# Shaping a minibinder against a Nocardiopsis DUF1850 protein

An arginine projects from a loop beside the strands that form this binding site on a DUF1850 domain-containing protein from Nocardiopsis. A 64-residue minibinder was varied against it. All structures and binding effects described here were computed, and none was measured.

Target sequence: MATVPALRVIDDGTVIGHLPLAEGETLTVAYVHSIDGLPIEEDLTVRDGRLVAESTRSVQYGAGMGQIPGEGEARADGEWWVVDAMDRDVGAEMVLRPGSAAVDHRLRTSDAEVRLSPCLTAHRVVVAPVRVSTLQSLLGRAPRPEC

Starting binder: MSKAREVYEDLKRQLSGLAIEADPELYGFDLDDPEDRKLFRELLKIYYGPKEAERIVDEALRER

Computed backbone of the complex, before any changes:
Amino acid sequence: MATVPALRVIDDGTVIGHLPLAEGETLTVAYVHSIDGLPIEEDLTVRDGRLVAESTRSVQYGAGMGQIPGEGEARADGEWWVVDAMDRDVGAEMVLRPGSAAVDHRLRTSDAEVRLSPCLTAHRVVVAPVRVSTLQSLLGRAPRPEC
Amino acid sequence: MSKAREVYEDLKRQLSGLAIEADPELYGFDLDDPEDRKLFRELLKIYYGPKEAERIVDEALRER
């Protein structure tokens, strides 16, 4: 049985679903900045079983992950301030504690978006790259946090 | 280790920006506890610098 790459989503130790993510595809963490109310997006990929932060974009310079001098390439792109080519190793998993409904943390892939904040505010959410069987992929579900 | 300390360590490493000023008590920070208040301030300094952190902490204490 062949396997396919996916992101396992874990809520305080309980697996709540998987997001398919092919090699080279991007996971986006999207939210609204808690102070200025403006959108922020942060892009990650999976390389060799590890998450790598690749870019961040915001309407206000310096929001989000913060720019480390020498890390990535900054530019304007329309209304966005974008930092690309960050190449920041996050590791075998990413820990995220979602903000409130106003912050509205979301996980987005090319075909799916999962809202974390409505039901998982402040929970310890873990996102881990895994490989799942093709059958698990066909039968599995994207996370659907419920409260 | 306190719940506030655990949250502090997670958020210190979090890539998706800091969301705790919206509702720090929901995350387990008790702003009446001097240690929790110090942790909250330190997180804010990491993300926003010392001037903005002070402003946010002062505002959060007034809202209580």
């Amino acid at each position: 049985m062949a396997t396919v790459p996916a992101l396992r989503v874990i809520d305080d130790g309980t697996v709540i679903g998987h997001l398919p993510l092919a090699e080279g595809e991007t996971l986006t963490v999207a939210y609204v900045h808690s102070i200025d109310g403006l959108p922020i997006e942060e892009d990650l990929t999976v390389r060799d079983g590890r998450l790598v932060a690749e870019s961040t974009r915001s309407v206000q310079y310096g929001a989000g992950m913060g720019q480390i001098p020498g890390e990535g390439e900054a530019r304007a792109d329309g209304e966005w301030w974008v930092v690309d080519a960050m190449d920041r190793d996050v590791g075998a998993e990413m820990v995220l504690r979602p903000g409130s409904a106003a912050v509205d943390h979301r996980l987005r892939t090319s075909d799916a978006e999962v809202r974390l904040s409505p039901c998982l505010t402040a929970h310890r959410v873990v996102v881990a790259p895994v490989r799942v069987s093709t059958l698990q992929s066909l039968l599995g579900r994207a996370p659907r946090p419920e409260c | 280790m306190s719940k506030a300390r655990e949250v502090y360590e997670d958020l210190k490493r979090q890539l998706s920006g800091l969301a705790i000023e919206a509702d720090p008590e929901l995350y387990g920070f008790d702003l009446d506890d001097p240690e929790d208040r110090k942790l909250f301030r330190e997180l804010l300094k990491i993300y926003y610098g010392p001037k903005e952190a002070e402003r946010i902490v002062d505002e959060a204490l007034r809202e209580r």

That arginine, target R97, began in a salt bridge with D10 of the binder's first helix, while a long binder loop ran across the site. Each candidate was built on the current lead and compared with it. Below, changed residues belong to the binder and their contact partners to the target.

## 1. A22P+Y48F

Loop residue A22 grazed target S100, and Y48 in the second helix rested against H33 and I35. The candidate was predicted to bind better and became the current lead. Neither new residue held a steady contact, but the pose shifted and binder E6 formed a salt bridge with R97. Proline may have stiffened the loop, though neither change was tested alone.

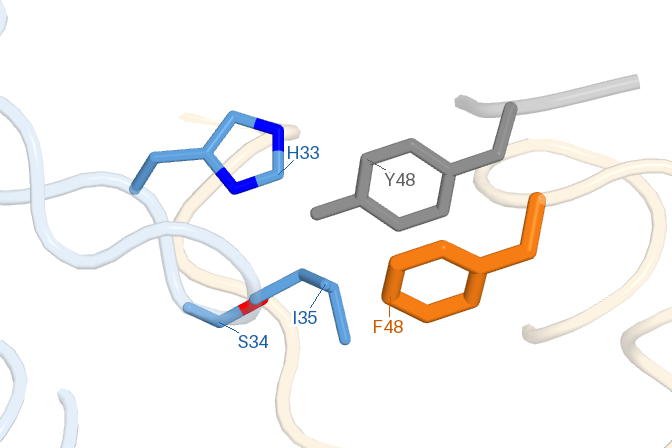
Y48F near target H33, S34 and I35, with the old side chain gray, the new one orange and target residues blue. These views use one predicted model apiece and draw its polar contacts as dashes; the description keeps to bonds found in a majority of the models.

## 2. Q14N+S16I

In the loop, Q14 touched target L96 and hydrogen-bonded to the R97 backbone, while S16 had no steady partner. Predicted affinity increased, and both changes were kept. In a shifted pose, N14 reached R88 and V90, and I16 met M65 and M94. Isoleucine probably suited this greasy patch better than a small, polar serine.

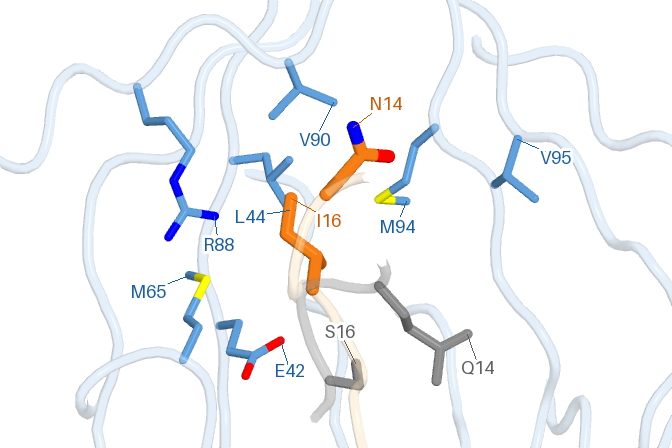
Q14N+S16I among target M65, R88, V90 and M94.

## 3. I16M+L18E

I16 lay against the target's M65 and M94, and nearby L18 only brushed Y31. This candidate was predicted to bind far worse. M16 kept M65 alone, and E18 lay against L96, where a charge beside a nonpolar side chain may have been costly.

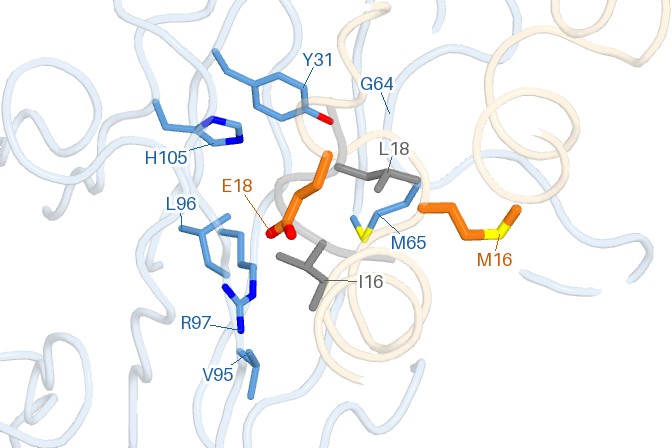
I16M+L18E near target Y31, M65 and L96, with the old binder laid onto the new pose.

## 4. A19M+E21S

Loop residue A19 touched target Y31 and V103, while E21 contacted V103 and hydrogen-bonded to the side chain and backbone of S100. The pair was expected to hurt. M19 kept only V103, and S21 merely skimmed S34, apparently too short to replace glutamate's bonds.

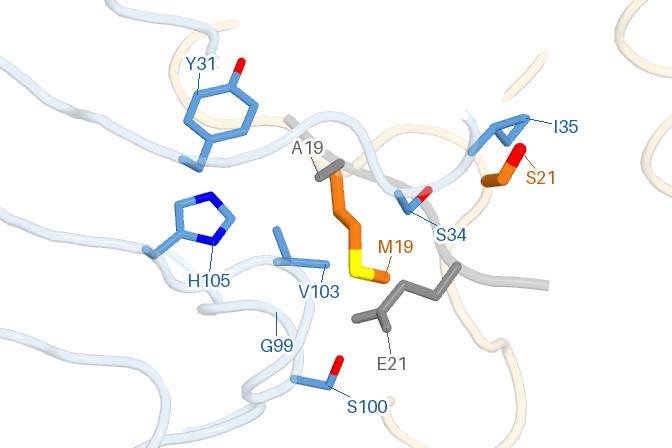
A19M+E21S near target Y31, S34, S100 and V103.

## 5. G17I+Y47M

The backbone of G17 hydrogen-bonded to target E42 and H105, and Y47 in the second helix touched H33. Predicted affinity decreased sharply. I17 gained nonpolar neighbors, including V29, L44 and L96, but lost the H105 bond, and M47 had no steady contact. The extra packing may not have repaid a disturbed backbone fit.

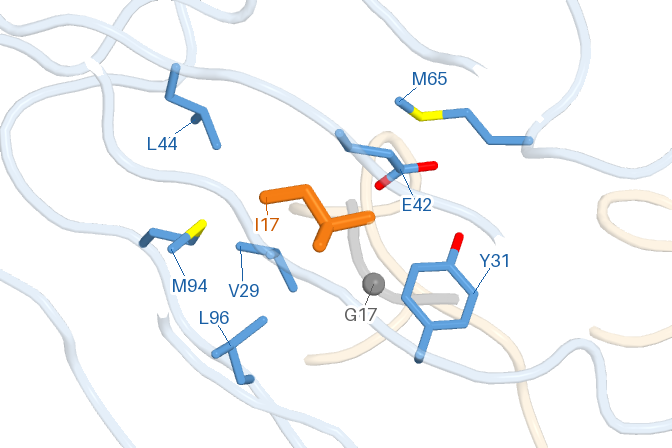
G17I among target V29, E42, L44, M94 and L96.

## 6. L18N+A19D

L18 had only slight contact with target Y31, and A19 sat against Y31 and V103. The result was a better predicted binder and became the current lead. N18 hydrogen-bonded to the backbone of V95 and R97, while D19 bonded to both the backbone and side chain of S34. These short polar residues seemed well matched to exposed backbone groups.

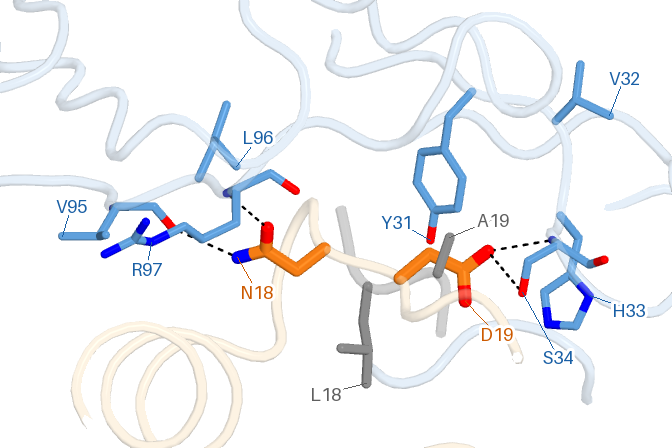
L18N+A19D between target Y31, S34, V95 and R97.

## 7. N18Q+Y47F

N18 bonded to the target backbone at V95 and R97, and Y47 now leaned on M65. The candidate was inferior by the score. The longer Q18 kept the R97 bond but missed V95, and F47, lacking the hydroxyl, left M65. Either loss could have mattered.

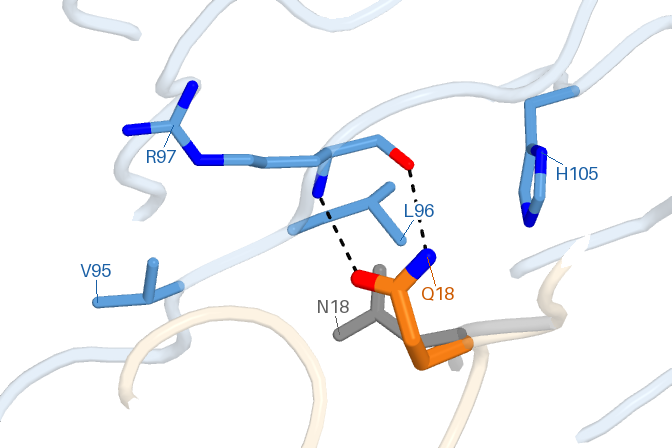
N18Q beside target V95, L96 and R97.

## 8. Y47N+E52W

Y47 contacted target M65, while E52 in the third helix grazed I35. Together the changes were expected to hurt greatly. N47 still reached M65 and W52 found no steady partner, so local contacts explained little. Replacing an aromatic ring with asparagine may have unsettled the binder's helix.

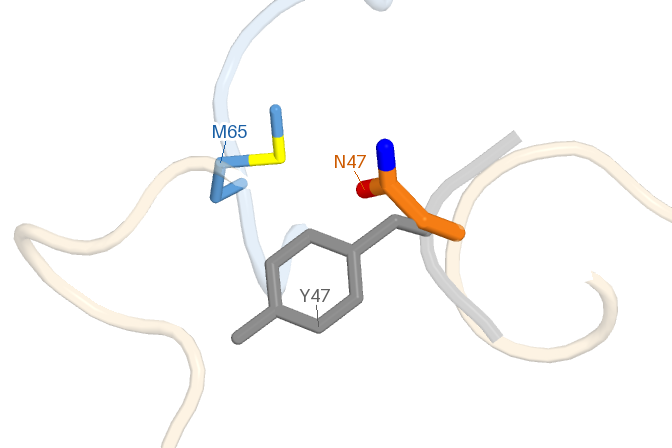
Y47N beside target M65.

## 9. N18Q+E25D

N18 held its bonds to target V95 and R97, whereas loop residue E25 had no steady contact. Predicted affinity was essentially unchanged, and the current lead stayed. Q18 again retained the R97 bond, and D25 remained free. Glutamine thus appeared tolerable, pointing to Y47F as the likelier cost in candidate 7.

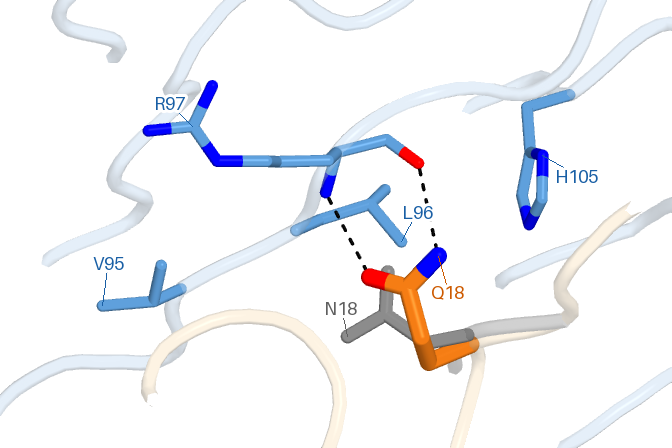
N18Q with target V95, L96, R97 and H105.

## 10. I16S+E21A

I16 nestled against target A53, R88 and V90, while E21 bonded to S100 and touched S34 and V103. This was a much poorer predicted binder. The pose shifted, leaving S16 against M65 and A21 just brushing I35. Shortening both side chains probably removed two anchors at once.

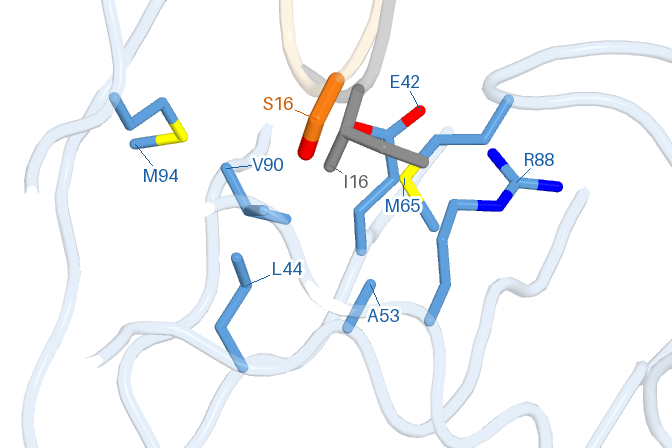
I16S among target A53, M65, R88 and V90.

## 11. E21L+P22T

E21 hydrogen-bonded to target S100, and its neighbor P22 rested on I35. Predicted affinity decreased steeply. L21 moved to I35, T22 made only glancing contacts, and binder I20 lost its backbone bond to S34. Leucine could not replace glutamate's hydrogen bonds, and losing proline may have loosened the loop.

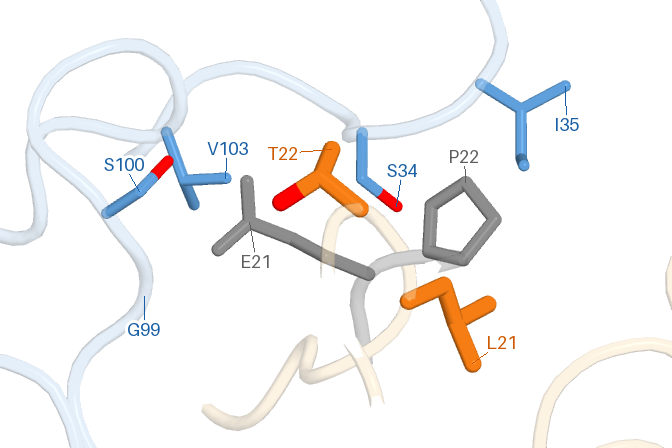
E21L+P22T near target S34, I35, S100 and V103.

## 12. L26H+Y47W

Loop residue L26 touched target S100 and T121, and Y47 touched M65. The candidate was predicted to bind worse. H26 gave up T121 but gained G99, A122 and a bond to the P98 backbone, while W47 kept M65. These contacts offered no clear explanation.

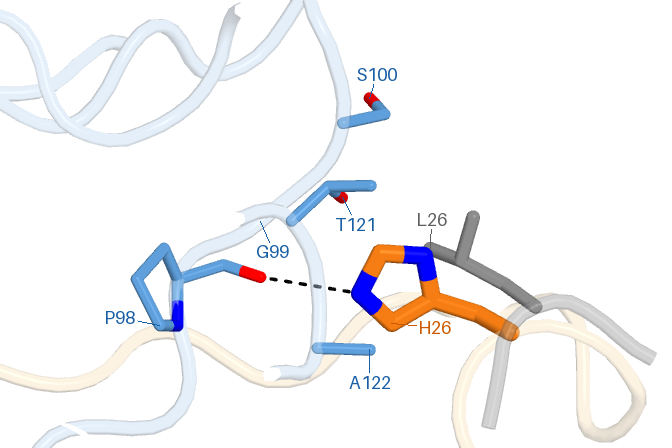
L26H near target P98, G99, S100, T121 and A122.

## 13. D10E+I20K

D10 formed salt bridges with target R97 and R124, and the backbone of loop residue I20 bonded to S34. The candidate was far inferior by the score. No reliable binding arrangement emerged, so its contacts could not be interpreted or either change singled out.

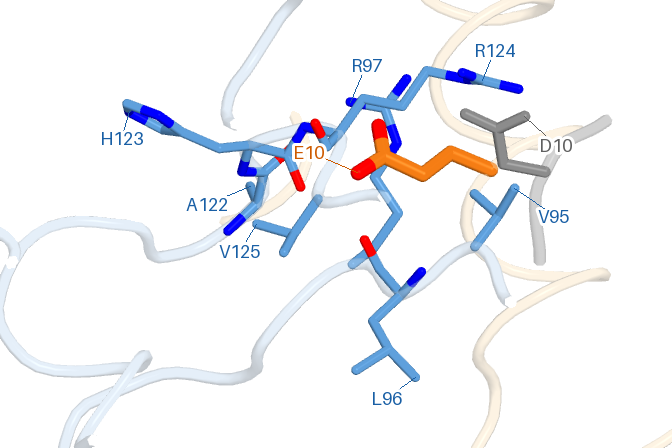
D10E near target V95, R97 and R124, with the variant laid onto the earlier design's pose.

## 14. E52M+E63A

In the third helix, E52 skimmed target I35 and E63 had no steady partner. The pair was expected to help and was carried forward. Neither new residue held a target contact, although binder N14 now bonded to the V95 backbone. The contacts left the gain largely unexplained; reduced negative charge or a steadier helix might have contributed.

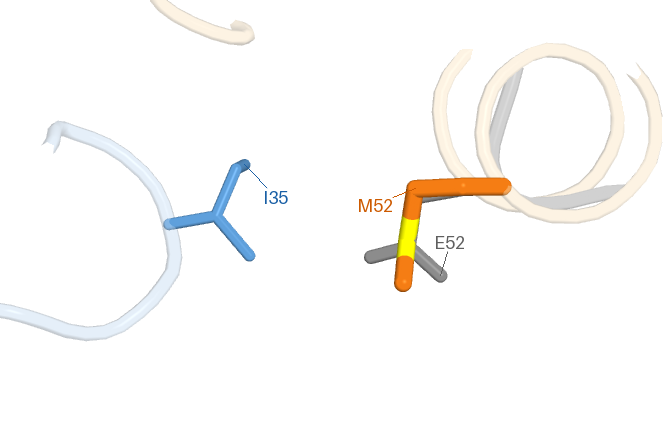
E52M near target I35.

## 15. N14R+G17Y

N14 bonded to the target's V95 backbone, and G17 to E42 and H105. The candidate was predicted to bind much worse. The pose shifted and those bonds vanished, with R14 unengaged and Y17 only grazing Y31 and E42. A bulky ring probably did not fit where glycine had lain.

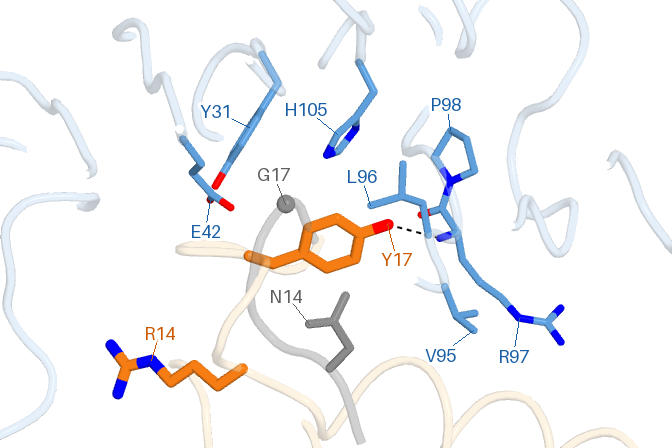
N14R+G17Y near target Y31, E42, V95 and H105.

## 16. I16S+Y27Q

I16 sat among target L44, A53, R88 and V90, while loop residue Y27 brushed A122. Predicted affinity decreased greatly. In a shifted pose, S16 made only faint contacts and Q27 no steady ones. As in candidate 10, serine likely left the nonpolar patch underfilled.

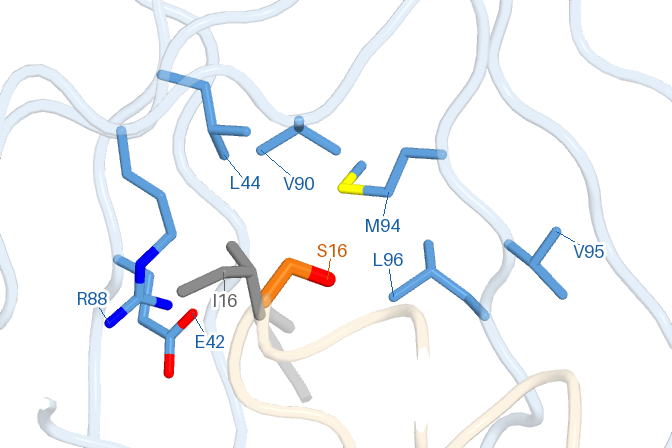
I16S among target L44, R88, V90, M94 and L96.

## 17. D10E+G17N

D10 paired with target R97 and R124, and G17 bonded to E42 and H105. The result was a far poorer predicted binder. E10 kept its salt bridges, but N17 lost glycine's bonds and binder N18 let go of V95, L96 and R97. This suggested that a side chain at position 17 disrupted the loop's fit.

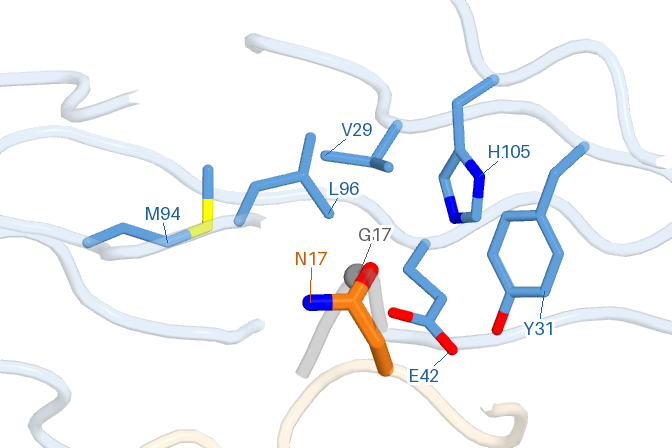
G17N near target Y31, E42, L96 and H105.

## 18. D10E+E21G

D10 bridged the target's R97 and R124, while E21 bonded to S100. These changes were expected to hurt badly. E10 again preserved the salt bridges, whereas G21 only skimmed S34. Losing the S100 bonds was the more visible cause, though D10E was never tested alone.

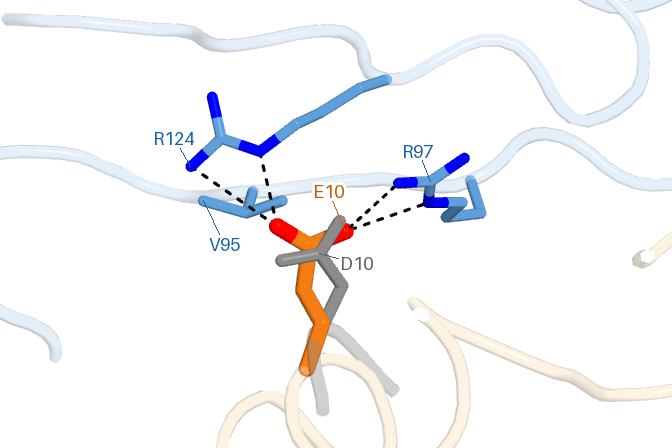
D10E with target V95, R97 and R124.

## 19. L11D+Y27V

L11 in the first helix lay against target R97, and Y27 lightly touched A122. Predicted affinity decreased markedly. Neither replacement held a steady contact, and binder D10 lost packing against the arginines. Despite its complementary charge, aspartate apparently could not replace leucine's nonpolar contact with R97.

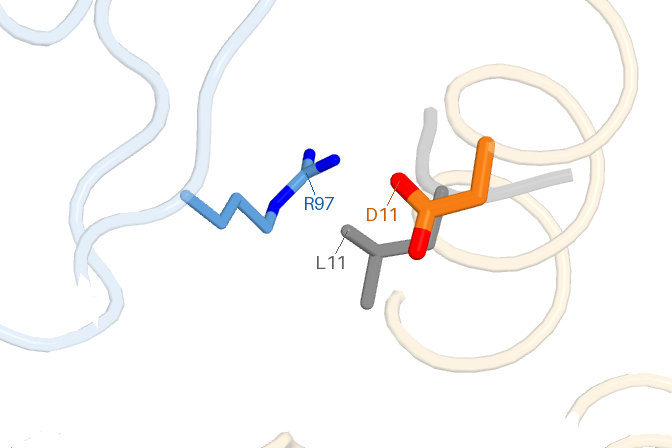
L11D beside target R97.

## What this target wants

Candidate 14 was the best overall, carrying Q14N, S16I, L18N, A19D, A22P, Y48F, E52M and E63A. It was predicted to bind far better than the start, with a confidently modelled interface.

Final binder: MSKAREVYEDLKRNLIGNDIEPDPELYGFDLDDPEDRKLFRELLKIYFGPKMAERIVDEALRAR

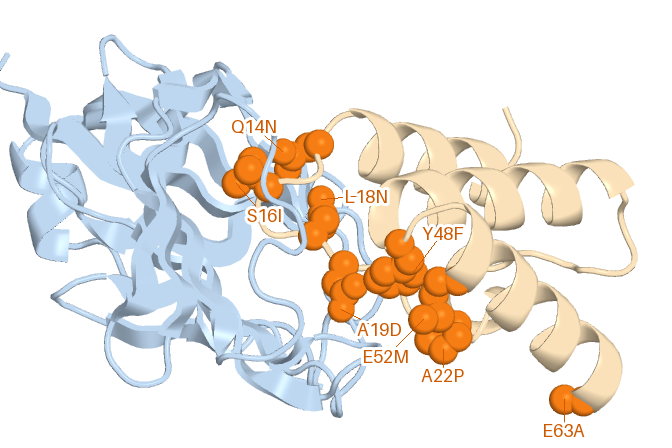
The final complex, with the target pale blue, the binder pale orange and side chains that differ from the start as orange spheres.

Because changes came in pairs, preferences at single positions remained inferences. The predictions favored a closely fitted binder loop, with isoleucine at 16 against target L44, A53, R88 and V90, and glycine at 17 bonding through its backbone to E42 and H105. Short polar residues suited the flanks: binder N14 and N18 for the target backbone at V95 and R97, and D19 for S34. Binder E21 supplied the reach and polarity to bond to S100.

Around that loop, the favored design kept aspartate at 10 for target R97 and R124, and leucine at 11 against R97. Binder P22, L26 and F48 added nonpolar contacts with target I35, T121 and H33.

The predictions argued against adding a side chain at 17, shrinking 16 to serine, removing glutamate at 21 or replacing tyrosine at 47, although that tyrosine had no steady final contact. They favored preserving the loop's hydrogen bonds over simply adding bulk.